# Substitutions in a minibinder against a bacterial PIN-family toxin

The target was a bacterial PIN-family toxin component of a toxin-antitoxin system.

Target sequence: MKIVIDTNIWISYLLGSLLQDIDKKLILKEIKVVVSDEMLKELSEVSGRPKFKNIFTAKRIKELFSLLDSYAIVVLPSEKVDVCRDKKDNFLLEVALEGEADYLITGDEDILVLGSFHNTKIIRPKDFEAMLK

Starting minibinder: GVPLSEEEKEELLRKLSGAENDDEAFRVAASFLYEFVLEHKHEGYTKEEWERFLKNYLKLVLKNVPIKDVEEFKERMESFKELIFEVLGF

Backbone model:
């Protein structure tokens, strides 16, 4: 199973409750996560801001990036997508298309209303967690 | 204004009841709030409506969890509000 996780969902993961078992699933290779360098750069920039020091722990940030470095599939999108209003939403779809992801995990209603994109199903984090149980 | 449904409120309070310290309570409240904001950010509420909601949200959390360092908790929530407003586009 290959998935793309929206950057905002990684932020929820860093806050400590959403997708708590994802690290085990990646380590055991039950799930493959697809990312791009741009997604990693965005996540690093947001999570590393000094004004958020009392929100995200340096230890948890380092653990996430070590996990992604070790287990994530990095892709470089080759096809442009223009189905959403927001360029960032279209970029997530471009990553999902390039990586041939089975699921895109997001809380964003503008993406969720699509239902699916090519062979990628678009689902909420809580629905994804329910699938893994 | 921005509505927290009774079902959402009950879920929040259930999760908060399991928090054993201020840090765990913050993580529960912040994570719940972040997911709520992602779900509702396109519904056209104003910055003032979101500010009122966040103020009431903080009151709800503090009313239902025995926070030991209330000033630090409020400070962390204020920093988190900046992230929330960035997500909302304000």
């Amino acid at each position: 199973m290959k998935i793309v996780i929206d950057t905002n969902i990684w932020i929820s993961y860093l806050l400590g409750s959403l997708l708590q078992d994802i690290d085990k699933k990646l380590i055991l290779k039950e799930i493959k996560v697809v990312v791009s360098d741009e997604m990693l750069k965005e996540l690093s920039e947001v999570s590393g801001r000094p004004k958020f020091k009392n929100i995200f722990t340096a230890k948890r940030i380092k653990e996430l990036f070590s996990l992604l470095d070790s287990y994530a599939i990095v892709v470089l999108p080759s096809e442009k997508v223009d189905v959403c209003r927001d360029k960032k939403d279209n970029f997530l779809l471009e990553v999902a298309l390039e990586g041939e992801a089975d699921y895109l995990i997001t809380g964003d209603e503008d993406i969720l209303v699509l239902g699916s994109f090519h062979n990628t199903k678009i689902i909420r984090p809580k629905d994804f967690e329910a699938m893994l149980k | 204004g921005v509505p927290l449904s009774e079902e959402e409120k009950e879920e929040l309070l259930r999760k908060l009841s399991g928090a054993e310290n201020d840090d765990e309570a913050f993580r529960v409240a912040a994570s719940f709030l972040y997911e709520f904001v992602l779900e509702h950010k396109h519904e056209g509420y104003t910055k003032e409506e979101w500010e009122r909601f966040l103020k009431n949200y903080l009151k709800l959390v503090l009313k239902n969890v025995p926070i030991k360092d209330v000033e630090e908790f409020k400070e962390r929530m204020e920093s988190f509000k900046e992230l929330i407003f960035e997500v909302l586009g304000f």

All structures and changes in binding described here were computed, not measured.

## Variant 1: E35I, F80Y, E86I

In the starting binder, Glu35 lay against the target's Leu18, Phe80 against its Leu15 and Ile55, and Glu86 formed a salt bridge with its Arg49. With all three replaced, predicted affinity fell sharply. No reliable complex emerged, leaving the cause unclear.

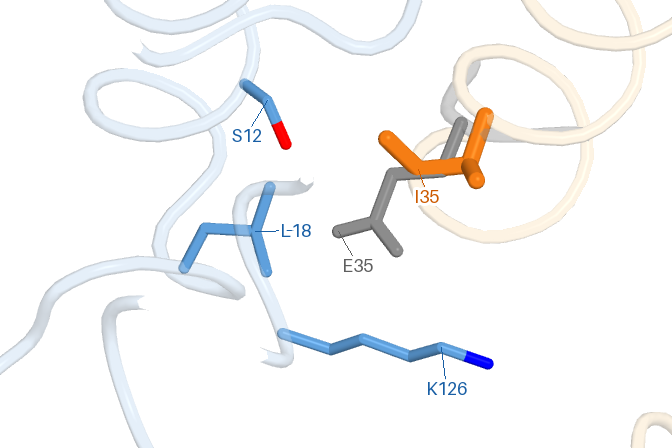
E35I near target Ser12, Leu18 and Lys126, with the old side chain gray, the new one orange and target residues blue. Each close-up shows one of several predicted models, with close polar atoms joined by dashes; a bond that most other predictions lack is treated as absent in the text.

## Variant 2: H42F, E86D

The binder's loop residue His42 hydrogen-bonded to the target's Asp108 and Asp110, while Glu86 paired with its Arg49. Predicted binding was weaker. Asp86 kept the salt bridge, but Phe42 only rested against target Arg85 and Asp110, so the lost hydrogen bonds were a plausible cause.

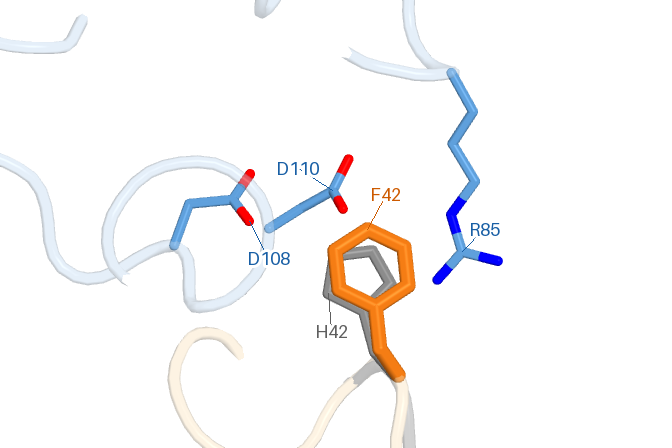
H42F with target Arg85, Asp108 and Asp110.

## Variant 3: E11D, L83I

Glu11 in the binder's first helix formed a salt bridge with target Lys126, and Leu83 in its fourth helix touched target Phe52. Predicted affinity fell. The binder could not be placed with confidence, so the new contacts were unknown.

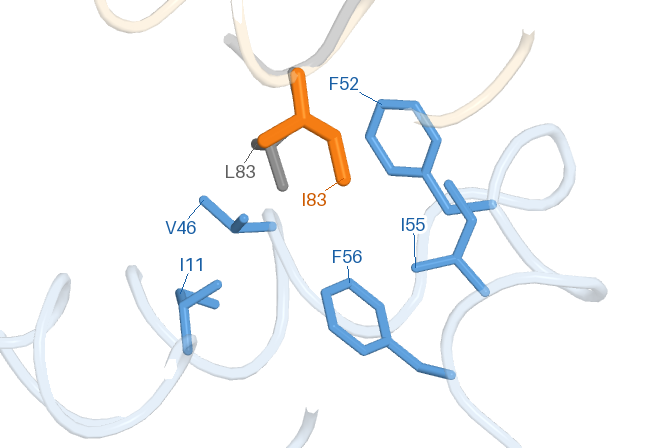
L83I among target Ile11, Val46, Phe52, Ile55 and Phe56.

## Variant 4: E75D, L83I

L83I, at the contact with target Phe52, was now paired with a shortening of binder Glu75, which only grazed target Asn54. Predicted binding was again weaker, with no dependable pose. The shared L83I was the natural suspect, since isoleucine branches near the backbone and suits helices less well than leucine.

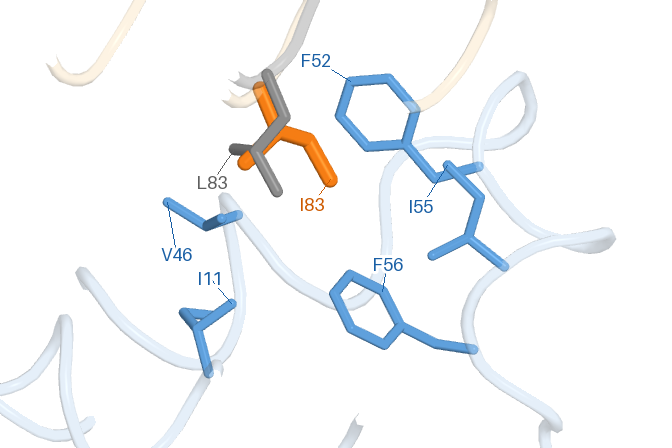
L83I beside target Phe52, Ile55 and neighboring residues.

## Variant 5: F26M, S31V, S79L

On the binder's second helix, Phe26 touched target Ile55 and Ser31 hydrogen-bonded to target Ser17. Binder Ser79 skimmed the target's Lys51, Phe52, Asn54 and Ile55. Predicted affinity dropped steeply. Valine and leucine lack serine's hydrogen-bonding hydroxyl, but the model was too uncertain to confirm a cause.

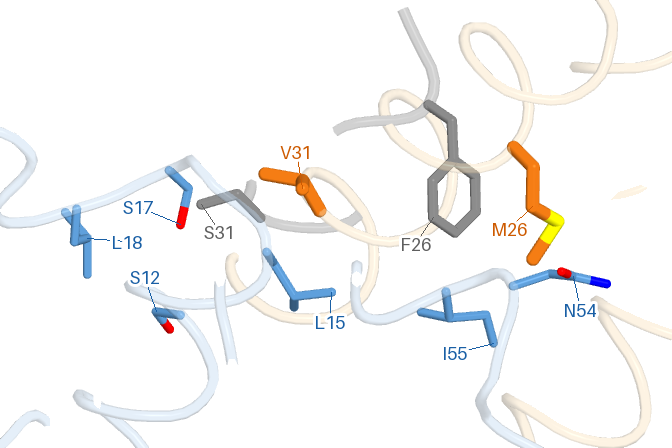
S31V and F26M near target Leu15, Ser17 and Ile55.

## Variant 6: Y34G, H42E

Binder Tyr34 covered the target's Asn8, Ile11, Ser12 and Leu15 and hydrogen-bonded to Asn8; binder His42 bonded to target Asp108 and Asp110. Predicted binding was far weaker, and no trustworthy pose was found. Glycine probably emptied a central contact, while glutamate would bring negative charge to an acidic patch.

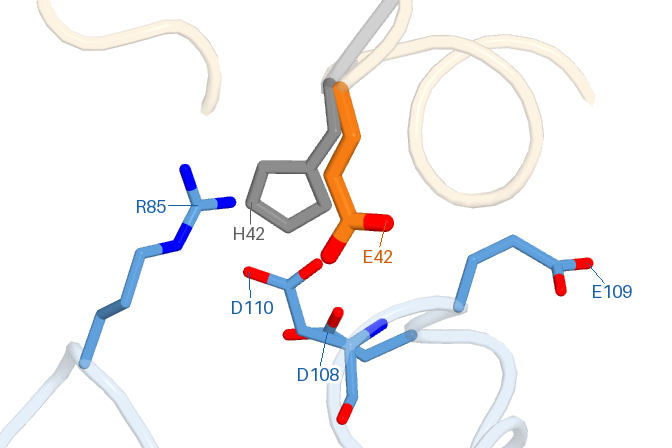
H42E overlaid on the parent's pose, near target Asp108, Glu109 and Asp110.

## Variant 7: Y34F, E35D

These substitutions removed the hydroxyl from binder Tyr34, which hydrogen-bonded to target Asn8, and shortened Glu35, which touched target Leu18. Predicted affinity rose, and this variant became the parent.

Phe34 preserved the ring's packing without the hydrogen bond. Asp35 still touched Leu18 and now bonded to target Ser12 and Ser17, while binder His42 settled against target Asp108 and Glu109. The shorter acid may have been better placed to meet the serine hydroxyls, though neither substitution was tried alone.

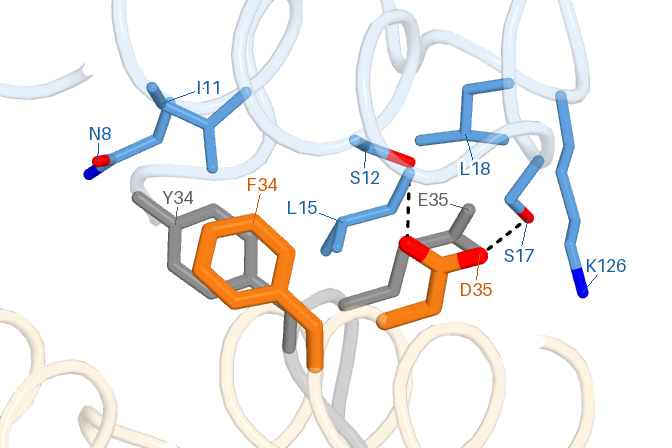
Y34F and E35D with target Asn8, Ile11, Ser12, Leu15, Ser17 and Leu18.

## Variant 8: S79A, F80Y

The parent's Ser79 brushed target Lys51, Phe52 and Ile55, and its Phe80 lay on target Leu15 and Ile55. Predicted binding weakened. Both new residues kept the same neighbors, so the contacts offered no explanation, although a tyrosine hydroxyl might be unwelcome on this hydrophobic surface.

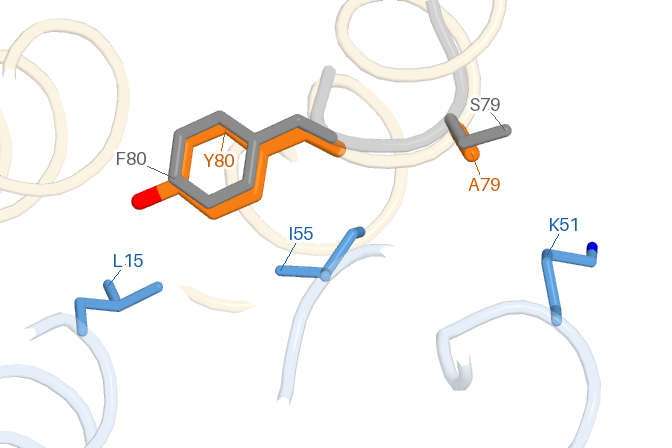
F80Y and S79A with target Leu15, Lys51 and Ile55.

## Variant 9: A30F, F34M, L38W

Along the binder's second helix, Ala30 just reached target Leu15, Phe34 covered the surface from Asn8 to Leu15, and Leu38 touched Asn8. A large fall in predicted affinity followed, with no reliable placement. Two new bulky rings may have crowded this face of the helix.

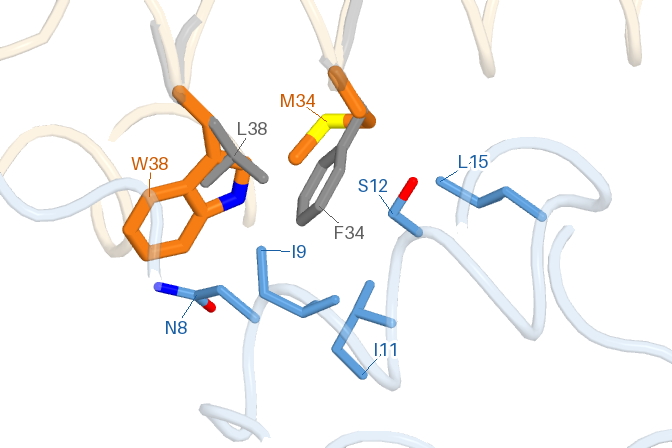
L38W and F34M overlaid on the parent's pose, near target Asn8, Ile11 and Leu15.

## Variant 10: D35N, L38H, F80H

Binder Asp35 bonded to target Ser12 and Ser17, Leu38 touched target Asn8, and Phe80 met target Leu15 and Ile55. Predicted binding was much weaker. The pose was uncertain, but putting polar histidines at two nonpolar positions may have cost packing.

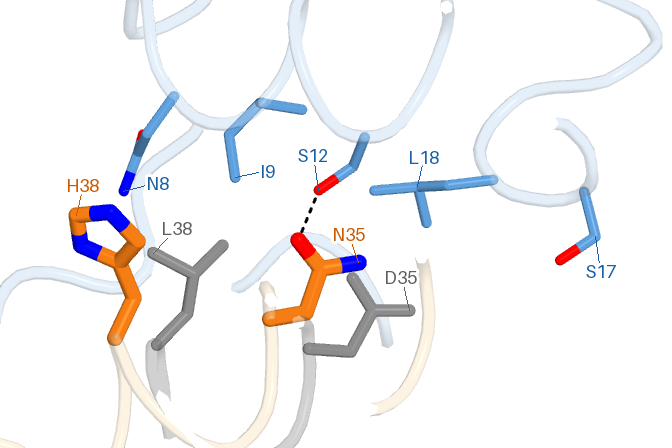
D35N and L38H near target Asn8, Ser12 and Ser17.

## Variant 11: F80L, E86M

In the binder's fourth helix, Phe80 rested on target Leu15 and Ile55, and Glu86 paired with target Arg49. Predicted binding was stronger, and both substitutions were carried forward.

Leu80 retained the Ile55 contact, and Met86 traded the salt bridge for packing against target Val46 and Phe52. Binder Ser79 gained hydrogen bonds to target Asn54 and the Lys51 backbone. The smaller leucine may have let the helix seat better, but its share of the gain could not be separated.

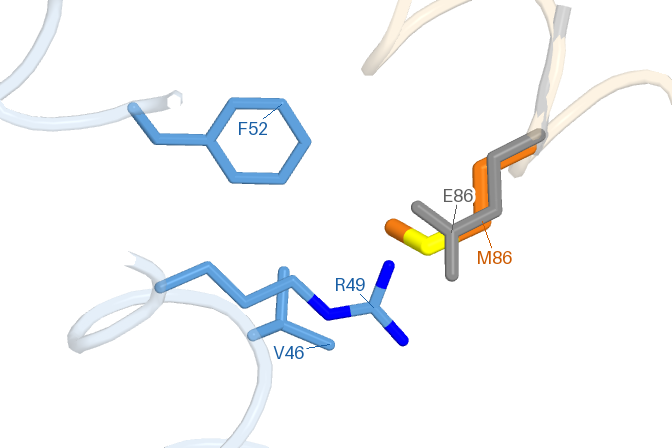
E86M with target Val46, Arg49 and Phe52.

## Variant 12: F26W, E82D, L83Y

The parent's Phe26 touched target Ile55, its Glu82 formed a salt bridge with target Lys51, and its Leu83 lay against target Phe52 and Ile55. Predicted affinity fell substantially.

Trp26 kept its contact, but Asp82 lost the salt bridge. Tyr83 reached target Ile11 and Val46 and bonded to Asn8, while binder Met86 and Val87 lost their respective contacts with Val46 and Asn8. The larger ring may have displaced its neighbors.

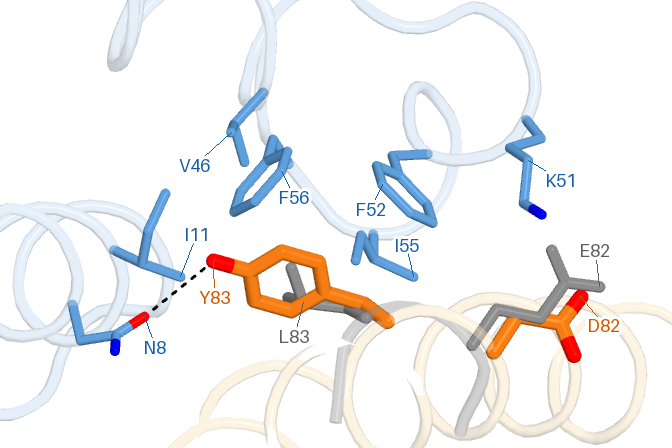
L83Y and E82D with target Asn8, Val46, Lys51 and Phe52.

## Variant 13: G1S, S79T

Binder Gly1 had no steady contact, whereas Ser79 hydrogen-bonded to target Asn54 and the Lys51 backbone. Predicted binding was markedly weaker. Thr79 kept the Asn54 bond and pressed against target Phe52 and Ile55, but lost the backbone bond. Its extra methyl probably disturbed a close fit, making it the likelier cause.

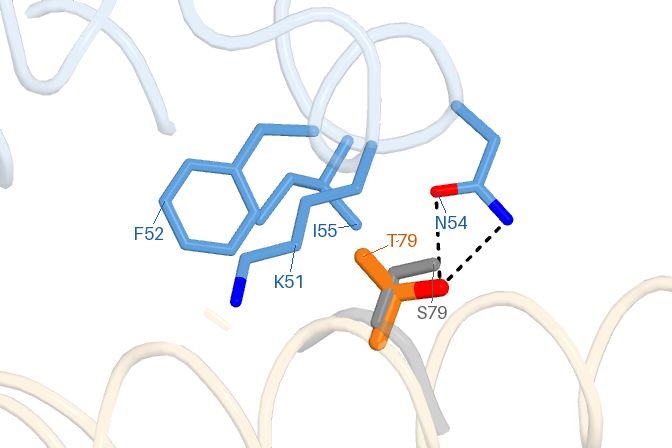
S79T with target Lys51, Phe52, Asn54 and Ile55.

## Variant 14: S31Q, M86E, V87T

Binder Ser31 touched target Leu15 and Ser17, Met86 lay on target Val46 and Phe52, and Val87 met target Asn8. Predicted affinity increased, making this the new parent.

Gln31 hydrogen-bonded to both the side chain and backbone of target Ser12 and touched Gly16. The restored Glu86 formed salt bridges with target Arg49 and Lys51, while Thr87 only grazed Asn8. Binder Lys41 paired with target Asp108, and binder Leu80 reached target Leu15. These gains apparently outweighed binder Asp35 losing target Ser17 and Leu18.

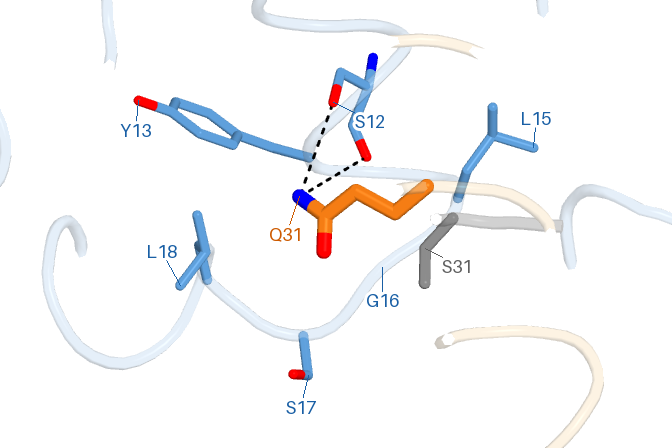
S31Q with target Ser12, Leu15, Gly16 and Ser17.

## Variant 15: F34Q, H42N

The parent's Phe34 covered target Asn8, Ile11, Ser12 and Leu15, and its His42 lay along target Asp108 to Asp110, bonding to Asp108. The result was far weaker predicted binding. Asn42 bonded to both aspartates, but Gln34 offered only a hydrogen bond to the Asn8 backbone. Losing the ring's broad packing probably mattered most.

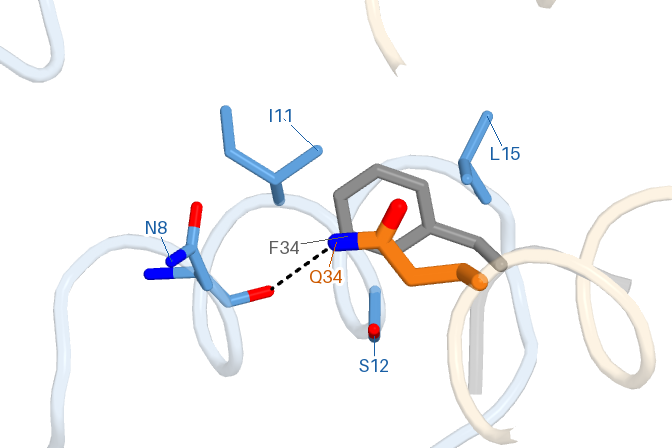
F34Q with target Asn8, Ile11, Ser12 and Leu15.

## Variant 16: H42K, E82W, L83H

Binder His42 bonded to target Asp108, Glu82 paired with target Lys51, and Leu83 nestled against target Phe52, Ile55 and Phe56. Predicted affinity fell heavily, and no credible complex was obtained. Lysine might suit the acidic loop, but the other substitutions removed a charge pair and put a polar ring at a hydrophobic site.

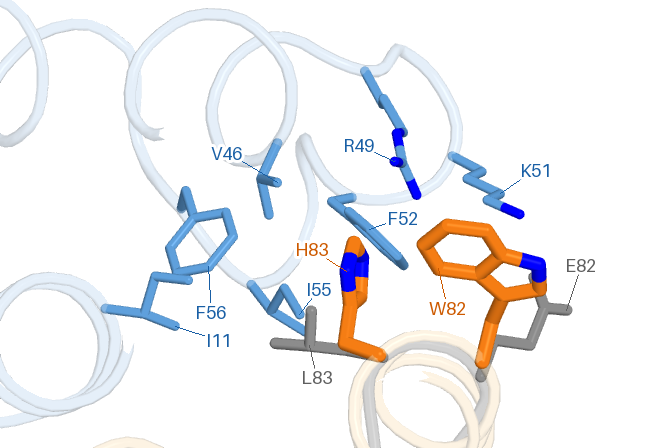
L83H and E82W overlaid on the parent's pose, near target Lys51, Phe52 and Phe56.

## Variant 17: E82M, L83F

Binder Glu82, the partner of target Lys51, and Leu83, against target Phe52, Ile55 and Phe56, were replaced with nonpolar residues. Predicted binding weakened greatly.

Phe83 extended to target Ile11 and Val46, and Met82 touched Phe52. However, the salt bridge at position 82 disappeared, as did that between binder Lys41 and target Asp108. The larger ring may have shifted the binder, and the added packing apparently did not compensate.

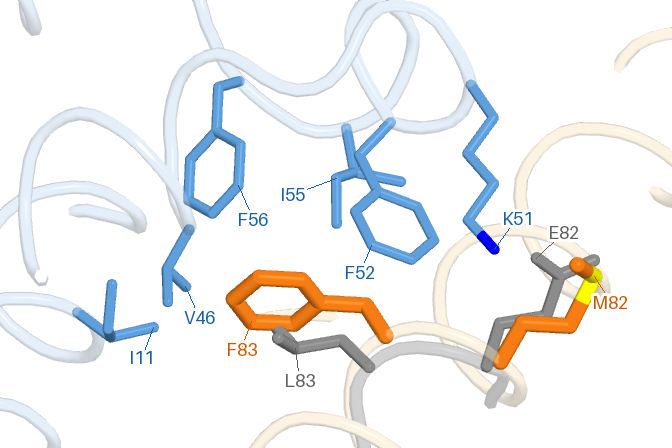
L83F and E82M with target Ile11, Val46, Lys51 and Phe52.

## Variant 18: P66E, R76Q

Pro66 sat in a binder loop with no lasting target contact, while Arg76 touched target Asn54 and bonded to its backbone. Predicted affinity fell a long way.

Gln76 preserved both interactions, so local contacts did not explain the loss. Elsewhere, binder Gln31 lost its bond to the target's Ser12 backbone, and binder Phe34 left target Asn8. Altered charge or loop flexibility may have contributed.

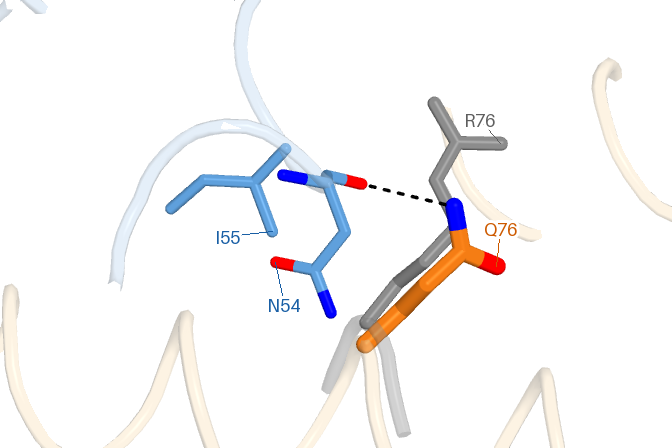
R76Q with target Asn54 and Ile55.

## Variant 19: R27Q, Q31S

Binder Arg27 touched target Gly16 and sat near the like-charged Arg60, while binder Gln31 bonded to target Ser12. Predicted binding was weaker. Gln27 only brushed target Leu15, and Ser31 returned to Leu15 and Ser17 without the Ser12 bonds. Binder Asp35 regained target Ser17 and Leu18, but neither this nor relief of the repulsion seemed to offset the losses.

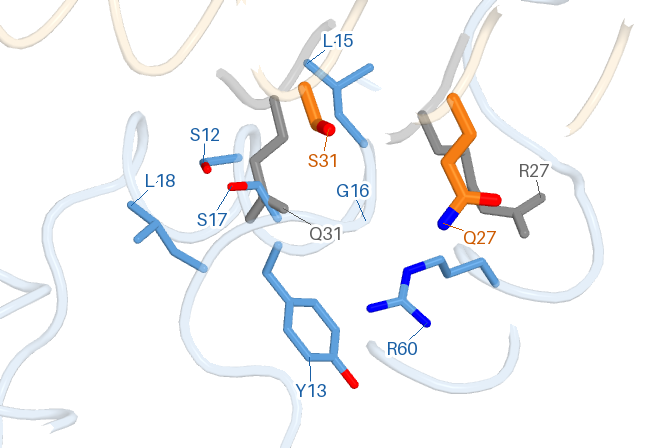
Q31S and R27Q with target Ser12, Leu15, Gly16, Ser17 and Arg60.

## The final design and the target's preferences

Variant 14 was the best design overall, with a confidently modelled interface and far stronger predicted binding than the start. It carried S31Q, Y34F, E35D, F80L and V87T.

Final sequence: GVPLSEEEKEELLRKLSGAENDDEAFRVAAQFLFDFVLEHKHEGYTKEEWERFLKNYLKLVLKNVPIKDVEEFKERMESLKELIFETLGF

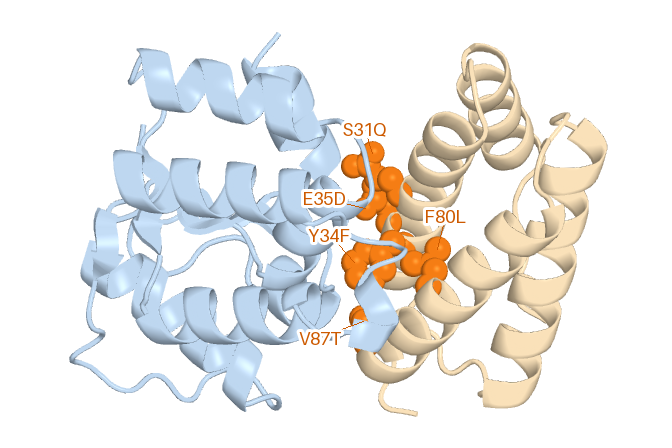
The final complex, with the target pale blue, the binder pale orange and side chains that differ from the start as orange spheres.

Because substitutions always came in groups, preferences at single positions remained inferences. The predictions favored a hydrophobic center: binder Phe34 over target Asn8, Ile11, Ser12 and Leu15, Leu80 on target Leu15 and Ile55, and Leu83 against target Phe52, Ile55 and Phe56. Binder Phe26, Ala30 and Leu38 completed this surface.

Around it, they favored polar side chains of suitable reach. Binder Gln31 and Asp35 bonded to target Ser12, a small Ser79 bonded to target Asn54 and the Lys51 backbone, and Arg76 held the Asn54 backbone. Binder Lys41 and His42 met the target's acidic loop at Asp108, while Glu82 and Glu86 faced its basic Lys51 and Arg49. Position 86 also accommodated methionine.

The predictions disfavored variants that removed the ring at binder position 34, enlarged positions 30, 38 or 79, put a polar ring at 80, or replaced His42, Glu82 or Leu83. Those with aromatic residues at 83 touched more of the target yet had much weaker predicted binding, suggesting that a fit preserving the surrounding polar contacts mattered more than added bulk.